# Nanobody substitutions against TnpB

The target is the IS66 family insertion sequence element accessory protein TnpB from a Polyangiaceae bacterium.

Target sequence: MLDLFIPRQINKVLIYPKPISMRWGTTRLRSFCADTLGVEPQPDMAFLFTNKKQDTLLLYLVSEDGDQTLMKKLDRGAFMVPTAQPDGPPFVSVRRSALSKLFR

Starting nanobody, numbered sequentially rather than by an antibody scheme: QVQLQESGGGLVQAGGSLRLSCAASRSISSFKSMNWYRQPPGMQRELVATIRRSGSTTYADSVKGRFTISRDRARNTVYLQMNSLKPEDTGVYYCNAKGWFEPDTDGSGYWGQGTQVTVSS

Here is the predicted structure of the unmutated complex.
């Protein structure tokens, strides 16, 4: 059962379906969202990343006063990464209510 | 911020060819689509060609068979090959990039400053 804190103002969760380094800081994450995902981070958005093993989640958020990351290491199981469409964006957009379905 | 820089415009005789280039300041793979528009003298800007992230393309009827949009993702550049040019193709050609959450309207997205194409008879 996935228990992940998502602030109330978030109405879109954007999931990157390929692994990234869990050591990336907010500066690199912001640049990655803008340059690779093609999305300027906004306060109503959260970005969700994982590692190759899919046992560590990195949530990236922006607010008016700065950026945040939240990291969660799963004790068991793996985060299920949805598949991006070939013709669509390089991410999968889900509503926050759908996040519970992303854990095996 | 995205910067788009067009080049390759100029004066050409009818029947001739030009290749326009549009260099982007970030990965063109990050956009929903890359587009060429043109503004003929005294007329409104019109869509000419689109290349989507998948590589699929569409064209205005007036340029089908004569113009080809293409891209080089490694160089972050989109091209418009214009063959069999007619005086009616005269205008300012604009490169345009549309993001994922932007509407699919003619005024949306990021724009270059344009390059003039003049086709003389």
């Amino acid at each position: 059962m996935l228990d992940l804190f998502i602030p109330r103002q978030i109405n879109k969760v954007l999931i990157y379906p390929k692994p990234i380094s869990m050591r990336w800081g907010t500066t690199r994450l912001r640049s990655f969202c803008a340059d690779t995902l093609g999305v300027e981070p906004q306060p109503d958005m959260a970005f969700l990343f994982t590692n190759k093993k899919q046992d560590t989640l990195l949530l990236y958020l922006v607010s008016e006063d700065g950026d945040q990351t939240l990291m969660k290491k799963l004790d068991r199981g793996a985060f299920m990464v949805p598949t991006a469409q070939p013709d669509g964006p390089p991410f999968v957009s889900v509503r926050r209510s759908a996040l519970s379905k992303l854990f095996r | 911020q995205v910067q788009l820089q067009e080049s390759g415009g100029g004066l050409v005789q009818a029947g001739g060819s030009l290749r326009l280039s549009c260099a982007a300041s970030r990965s063109i793979s990050s956009f929903k689509s890359m587009n060429w528009y043109r503004q003929p003298p005294g007329m409104q800007r019109e869509l000419v060609a689109t290349i989507r992230r998948s590589g699929s393309t569409t064209y205005a009827d007036s340029v089908k068979g004569r113009f080809t949009i293409s891209r080089d993702r490694a160089r972050n550049t989109v091209y418009l090959q214009m063959n069999s040019l007619k005086p009616e193709d005269t205008g300012v050609y604009y490169c345009n990039a549309k993001g994922w959450f932007e509407p699919d309207t003619d005024g949306s997205g990021y724009w270059g400053q344009g390059t003039q194409v003049t086709v003389s008879s």

All structures and outcomes here are computed predictions, not measurements, and real binding may differ.

## Round 1: Arg26Asn/Ser27Thr/Ser30Leu

These substitutions lie in the nanobody's CDR1 loop. The parent, meaning the best design so far, is the starting sequence, which the model cannot place reliably on the target, so the old residues have no known partners. The variant is less likely to bind, by the model. Its placement is also uncertain, leaving no contacts to explain the drop.

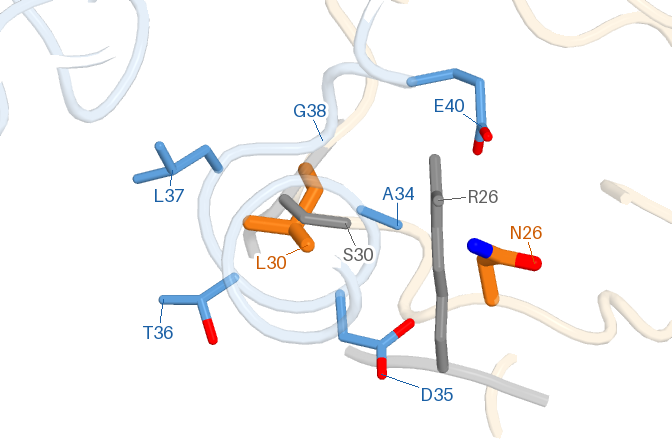
Ser30Leu and Arg26Asn with target Asp35, Thr36 and Leu37, showing old side chains in gray, new ones in orange and target residues in blue. Only one of the repeated predictions is pictured each time, with dashes for its possible hydrogen bonds; the description keeps to bonds found in a majority of the models.

## Round 2: Arg53Asn/Trp100Phe/Thr105Ser

Arg53 in CDR2 loses its charge, while Trp100 and Thr105 in CDR3 shrink. None has an assignable contact in the parent. The model rates this variant less likely to bind. It still finds no dependable pose, so the cause is unclear and the starting sequence stays.

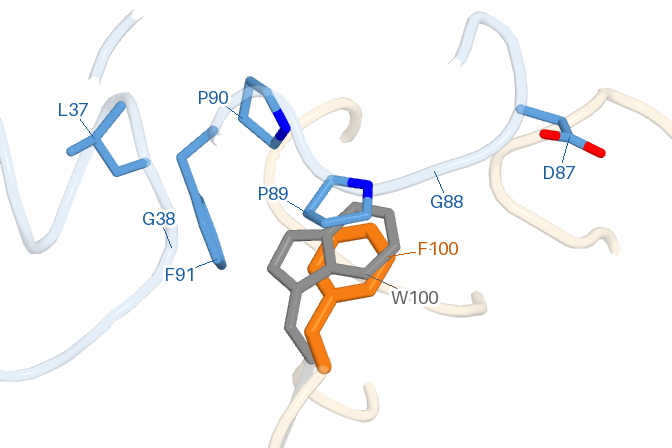
Trp100Phe with target Gly38, Gly88, Pro89 and Phe91.

## Round 3: Arg26Ile/Arg53His/Glu102Gln

A charged residue is replaced in each CDR, again with no known prior contacts. By the model, the result is more likely to bind, and it becomes the parent.

A defined pose emerges. Ile26 rests against target Asp35, and His53 lies on the target loop at Asp87 and Gly88, hydrogen bonding to the Gly88 backbone. Gln102 makes no consistent contact. Histidine's compact, polar ring plausibly suits the exposed backbone of a glycine, but the gain belongs to the three substitutions together.

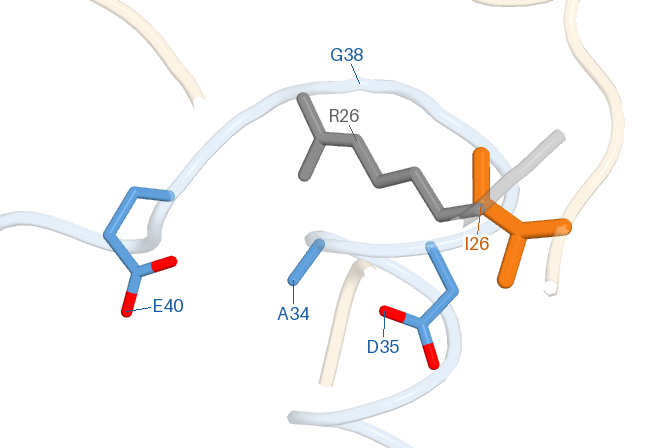
Arg26Ile with target Ala34, Asp35, Gly38 and Glu40.

## Round 4: Phe31Leu/Phe101Met

Phe31 in CDR1 touches target Gly38. Phe101 in CDR3 sits on a largely nonpolar target patch of Lys12, Leu14, Val39, Met45 and Phe91. The variant is about as likely to bind as the parent, by the model, and is not carried forward.

Met101 reaches the same patch, suggesting that a flexible hydrophobic chain can stand in for the ring. Leu31 has no regular partner, and the nanobody's Ser30 loses its hydrogen bond to the target Thr36 backbone, with little net effect.

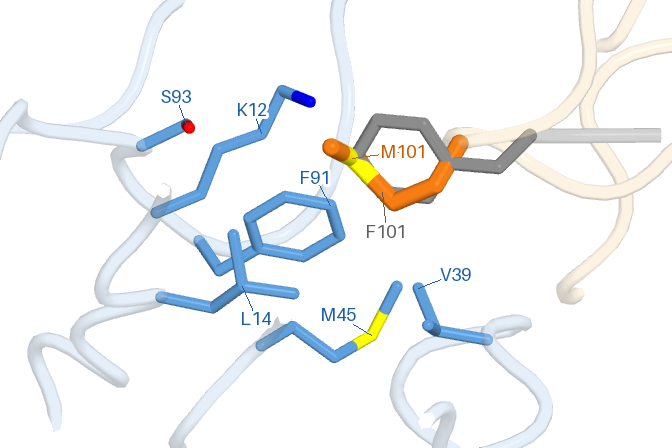
Phe101Met with target Lys12, Leu14, Val39, Met45 and Phe91.

## Round 5: Ile26Val/Ser30Asp

Both CDR1 residues meet a short target helix: Ile26 leans on Asp35, and Ser30 touches Thr36 and hydrogen bonds to its backbone. The model finds the variant far less likely to bind and can no longer place it with confidence. Asp30 may be repelled by target Asp35 and the backbone carbonyls at the helix end, though the shorter Val26 could contribute.

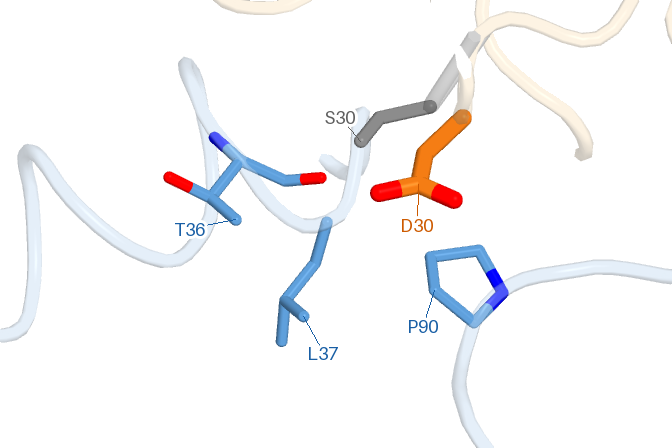
Ser30Asp, overlaid on the parent's pose, with target Thr36, Leu37 and Pro90.

## Round 6: Phe101Tyr/Thr105Ser

Phe101, on the nonpolar target patch, gains a hydroxyl, and Thr105, with no lasting target contact, loses a methyl. The predicted likelihood of binding is essentially unchanged, and the parent stays. Tyr101 keeps the same partners and Ser105 remains off the interface. The patch seems to accept a hydroxyl when the large ring is retained.

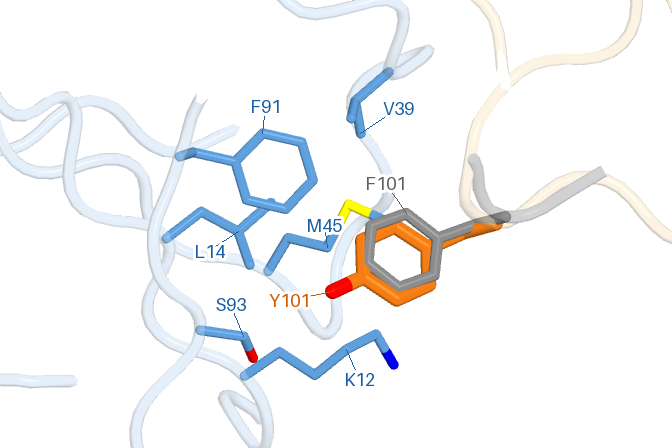
Phe101Tyr with target Lys12, Leu14, Val39, Met45 and Phe91.

## Round 7: Ile26Arg/His53Tyr/Gly99Pro

In the parent, Ile26 contacts target Asp35, His53 holds target Asp87 and Gly88, and Gly99 in CDR3 only grazes target Gly38. This combination is much less likely to bind, by the model, and has no reliable pose. Tyrosine may not reproduce the histidine's hydrogen bond, and proline could distort CDR3, but neither effect is isolated.

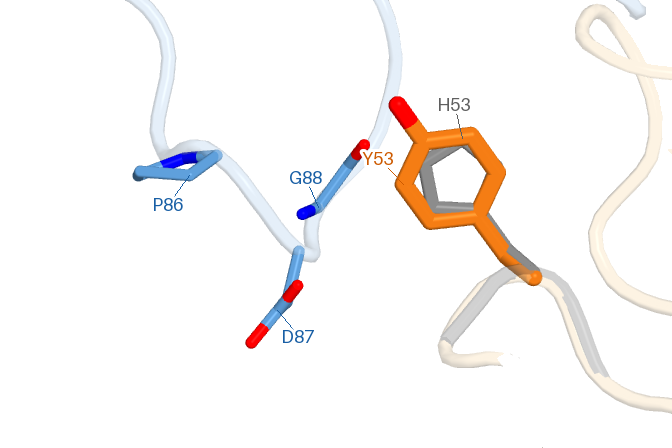
His53Tyr, overlaid on the parent's pose, with target Pro86, Asp87 and Gly88.

## Round 8: Ile26Arg/His53Arg/Gly99Ser

The starting arginines return in place of Ile26, by target Asp35, and His53, by target Asp87 and Gly88. Serine replaces Gly99 at the edge of target Gly38. Binding becomes less likely, by the model, and the pose is uncertain. Although both arginines would lie near aspartates, opposite charge alone appears insufficient here. Ser99 may also share in the loss.

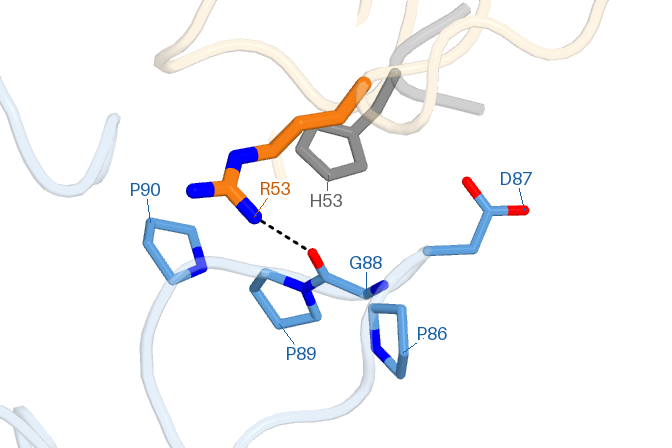
His53Arg with target Asp87, Gly88 and Pro89.

## Round 9: Ser30Trp/Gly99Gln/Phe101Met

Ser30 hydrogen bonds to the target Thr36 backbone, Gly99 skims target Gly38, and Phe101 covers the nonpolar patch. The model judges the variant far less likely to bind and gives it no settled position. Since Met101 is tolerated in round 4, suspicion falls on the other substitutions, especially a bulky tryptophan where a small hydroxyl meets the helix.

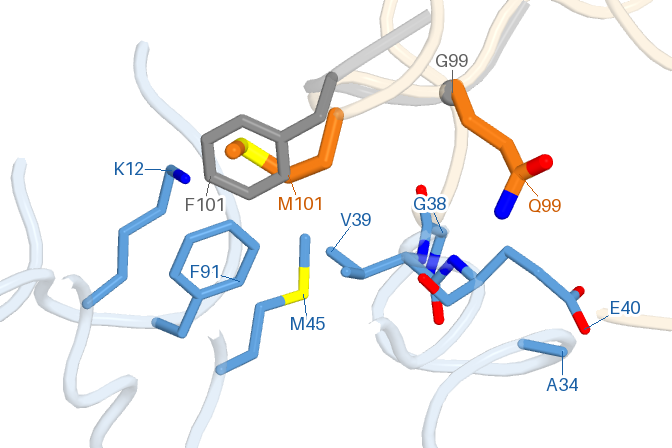
Phe101Met and Gly99Gln, overlaid on the parent's pose, with target Gly38, Val39, Glu40, Met45 and Phe91.

## Round 10: Ser30Thr/Asp106Pro

Ser30, against target Thr36, gains a methyl group. Asp106 in CDR3 has no stable target contact. The pair makes the design more likely to bind, by the model, and both substitutions enter the parent.

Thr30 now touches target Asp35 and hydrogen bonds to its backbone, while Pro106 stays off the interface. Threonine keeps the hydroxyl and adds packing surface; proline may stiffen CDR3 and removes a negative charge facing an acidic site. Either could account for the gain.

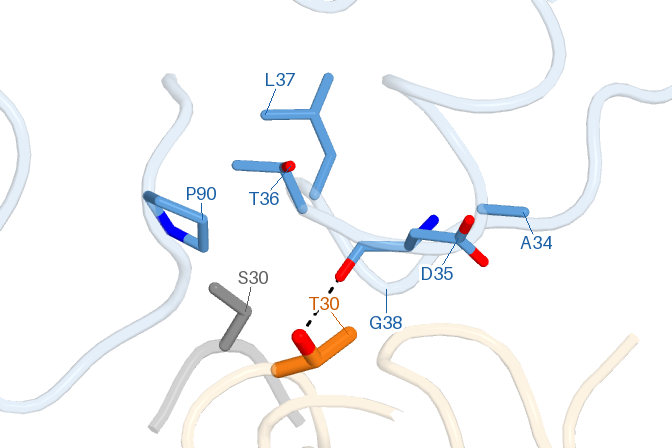
Ser30Thr with target Ala34, Asp35, Thr36 and Leu37.

## Round 11: Gly99Lys

Gly99 has no side chain and merely brushes target Gly38. With lysine there, the model considers the nanobody more likely to bind, and this becomes the parent.

Lys99 runs along target Gly38 and Glu40, forms a salt bridge with Glu40 and hydrogen bonds to the target Ala34 backbone. Its length and terminal positive charge probably let it serve both the carboxylate and the helix end. Elsewhere, the nanobody's Trp100 picks up target Val39, and His53 bonds to the target Gly88 backbone. In CDR1, Thr30 gains contact with target Thr36 but loses its hydrogen bond, and Ile26 eases away from target Asp35.

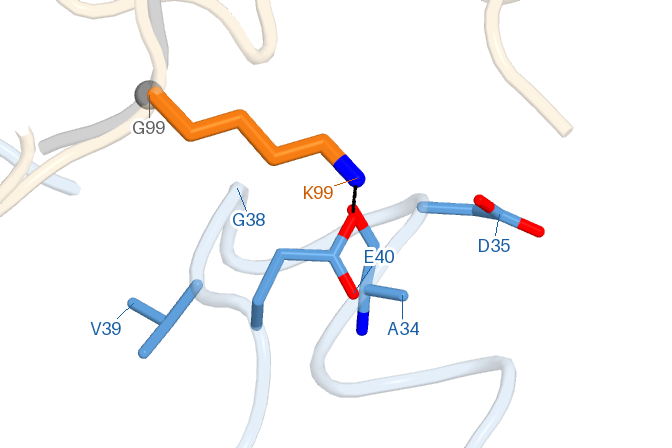
Gly99Lys with target Ala34, Gly38 and Glu40.

## Round 12: Thr30Ser/His53Lys/Lys99Leu

Thr30 rests on target Asp35 and Thr36, His53 bonds to target Gly88, and Lys99 links target Ala34 and Glu40. By the model, this variant is far less likely to bind.

Ser30 hydrogen bonds to the backbone of target Asp35 and Thr36, Ile26 returns to Asp35, and Lys53 keeps the bond to target Gly88. Leu99, however, touches only target Gly38, and the nanobody's Tyr110 loses its hydrogen bond to target Glu40. The loss of polar contacts around Glu40 is the likeliest cause, since leucine can neither pair with a charge nor donate a side-chain hydrogen bond.

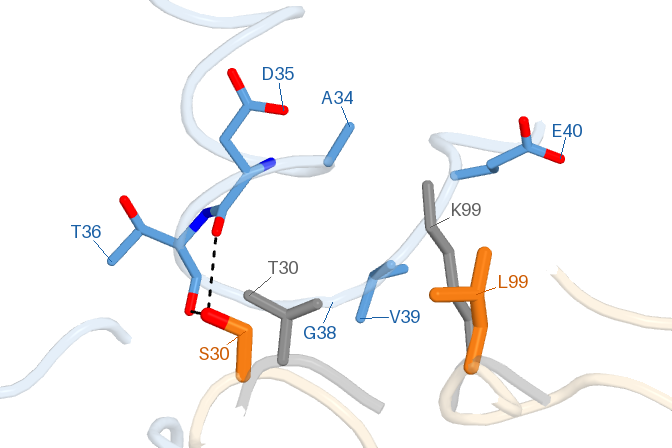
Thr30Ser and Lys99Leu with target Ala34, Asp35, Thr36, Gly38 and Glu40.

## Round 13: Ser54Tyr/Lys99Ser/Phe101Leu

Ser54 in CDR2 touches target Asp87, Lys99 pairs with target Glu40, and Phe101 lies on the nonpolar patch. The predicted chance of binding falls sharply, and no trustworthy pose remains. Ser99 cannot form the salt bridge, though added bulk at 54 or reduced coverage at 101 could also matter.

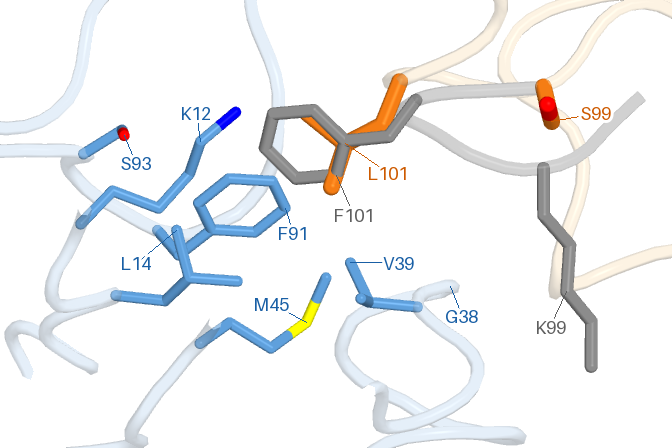
Phe101Leu and Lys99Ser with target Leu14, Gly38, Val39, Met45 and Phe91.

## Round 14: Trp100Thr

Trp100 spans two target segments, contacting Gly38 and Val39 on one and Gly88, Pro89 and Phe91 on the other. Its backbone also hydrogen bonds to that of Gly38. This substitution alone leaves the design much less likely to bind, by the model, with no clear placement. Threonine could still make the backbone bond, so the missing indole surface is the probable cause.

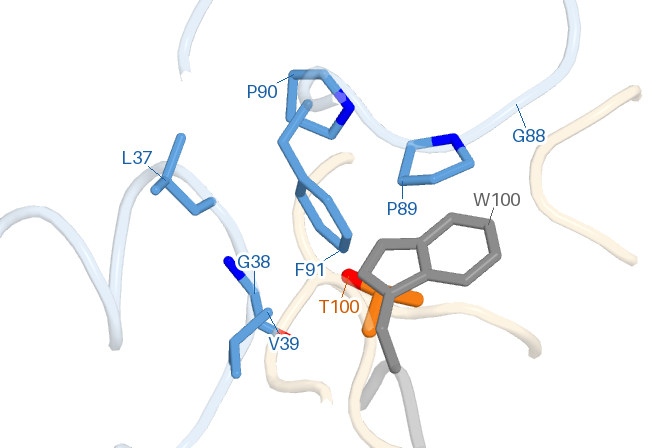
Trp100Thr, overlaid on the parent's pose, with target Gly38, Val39, Gly88, Pro89 and Phe91.

## Round 15: Thr30Asp/Tyr110Phe

Thr30 sits against target Asp35 and Thr36, and Tyr110 in CDR3 hydrogen bonds to target Glu40. The model makes the variant far less likely to bind and cannot settle on a pose. Phenylalanine lacks the hydroxyl for that bond, and Asp30 again brings negative charge to the helix end, as in round 5. Their shares cannot be separated.

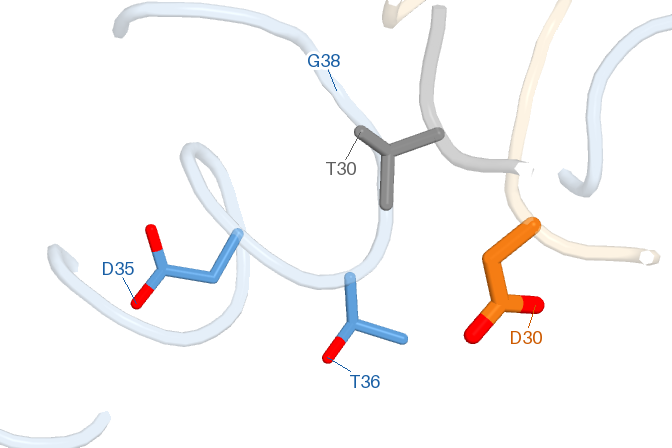
Thr30Asp with target Asp35, Thr36 and Gly38.

## Round 16: Lys99Ser/Trp100Tyr/Tyr110Phe

Lys99 and Tyr110 both engage target Glu40, while Trp100 bridges the target's Gly38 and Pro89 loops. Binding is far less likely, by the model, and the placement becomes unreliable. Removing both partners of Glu40 could be enough, so this round does not show whether tyrosine can replace Trp100.

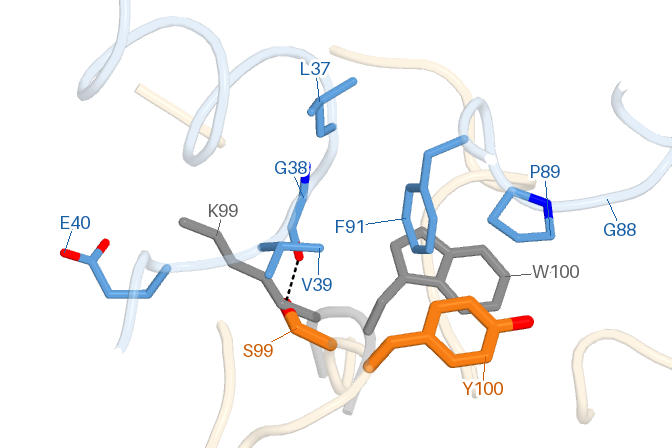
Trp100Tyr and Lys99Ser with target Gly38, Val39, Glu40, Pro89 and Phe91.

## Round 17: Ile26Arg/His53Ile/Lys99Pro

Ile26 now only grazes target Asp35, His53 bonds to target Gly88, and Lys99 to target Ala34 and Glu40. The variant comes out much less likely to bind in the model, without a well-defined pose. Neither isoleucine nor proline has a polar side chain to maintain those bonds, which may explain the loss; the role of Arg26 is unresolved.

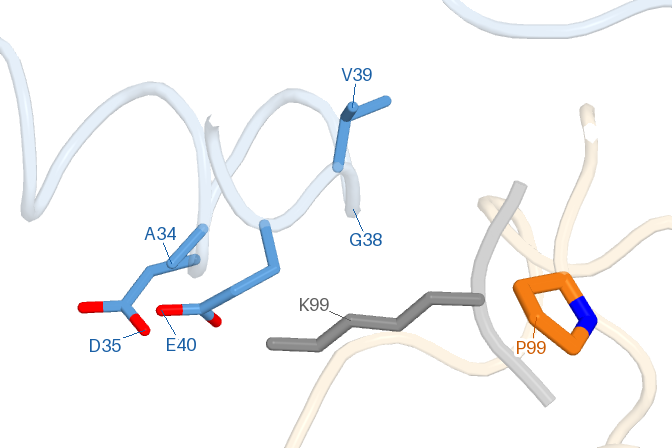
Lys99Pro with target Ala34, Gly38 and Glu40.

## Round 18: Phe101His

Phe101 contacts target Lys12, Leu14, Val39, Met45 and Phe91. The histidine variant is less likely to bind, by the model.

His101 keeps target Val39 but turns toward Glu40 and Gln42, hydrogen bonding to the Glu40 backbone. Other nanobody contacts loosen: His53 loses its bond to target Gly88, Lys99 its packing on target Glu40, and Trp100 its touch on target Val39. The smaller, more polar ring apparently leaves the patch that methionine and tyrosine can cover, and the new hydrogen bond does not compensate.

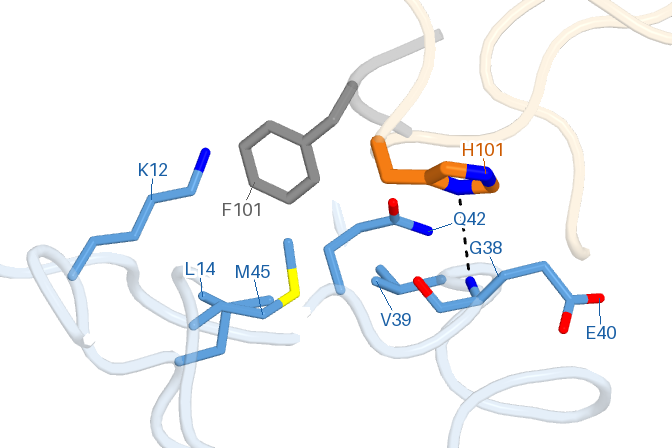
Phe101His with target Leu14, Val39, Glu40, Gln42 and Met45.

## Round 19: Ser54Arg/Lys99Ser/Phe101Tyr

Ser54 lies against target Asp87, Lys99 forms the salt bridge to target Glu40, and Phe101 occupies the nonpolar patch. The model rates the variant far less likely to bind and places it only doubtfully. Tyr101 is tolerated in round 6, which points to the loss of Lys99, the long Arg54, or both.

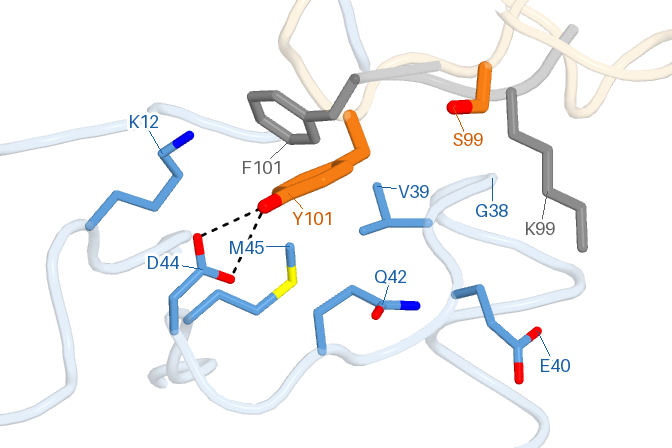
Phe101Tyr and Lys99Ser with target Lys12, Gly38, Val39, Glu40 and Met45.

## The resulting design

The best design is the round 11 parent, carrying Arg26Ile/Ser30Thr/Arg53His/Gly99Lys/Glu102Gln/Asp106Pro. By the model, it is far more likely to bind than the starting nanobody, although its interface is predicted with only moderate confidence.

Final sequence: QVQLQESGGGLVQAGGSLRLSCAASISISTFKSMNWYRQPPGMQRELVATIRHSGSTTYADSVKGRFTISRDRARNTVYLQMNSLKPEDTGVYYCNAKKWFQPDTPGSGYWGQGTQVTVSS

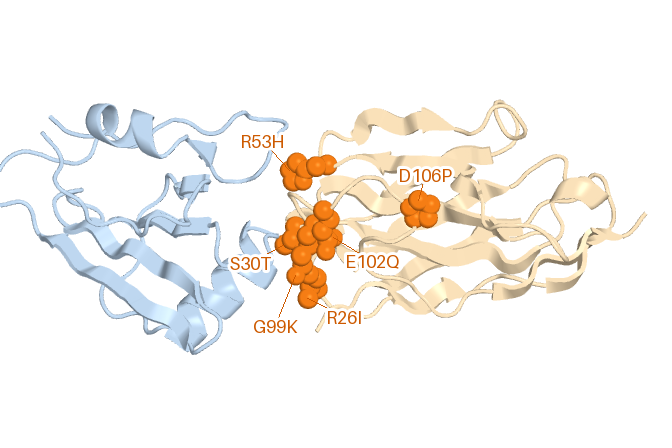
The whole final complex, with the target in pale blue, the nanobody in pale orange and side chains that differ from the start as orange spheres.

## What the predictions favor against TnpB

CDR3 carries most of the modelled interface. The predictions favor lysine at nanobody position 99, reaching target Glu40 and the Ala34 backbone, and tryptophan at 100, spanning the target's Gly38 and Pro89 loops. Position 101 wants a sizeable hydrophobic side chain for the patch around target Leu14, Val39, Met45 and Phe91: phenylalanine, with methionine or tyrosine apparently comparable. Single substitutions support all three preferences.

The remaining preferences are less certain because they come from combined changes. They are Tyr110 as another partner for target Glu40, a small hydroxyl residue at 30 against the target helix, His53 bonding to the target Gly88 backbone, and Ser54 beside target Asp87.

The predictions argue against threonine at 100 and histidine at 101 and, more tentatively, against losing the charge at 99 or the hydroxyl at 110, placing aspartate or tryptophan at 30, or restoring arginine at 26. Although the site is acidic, positive charge is not favored everywhere; it clearly helps in the model at 99, where it meets a specific partner.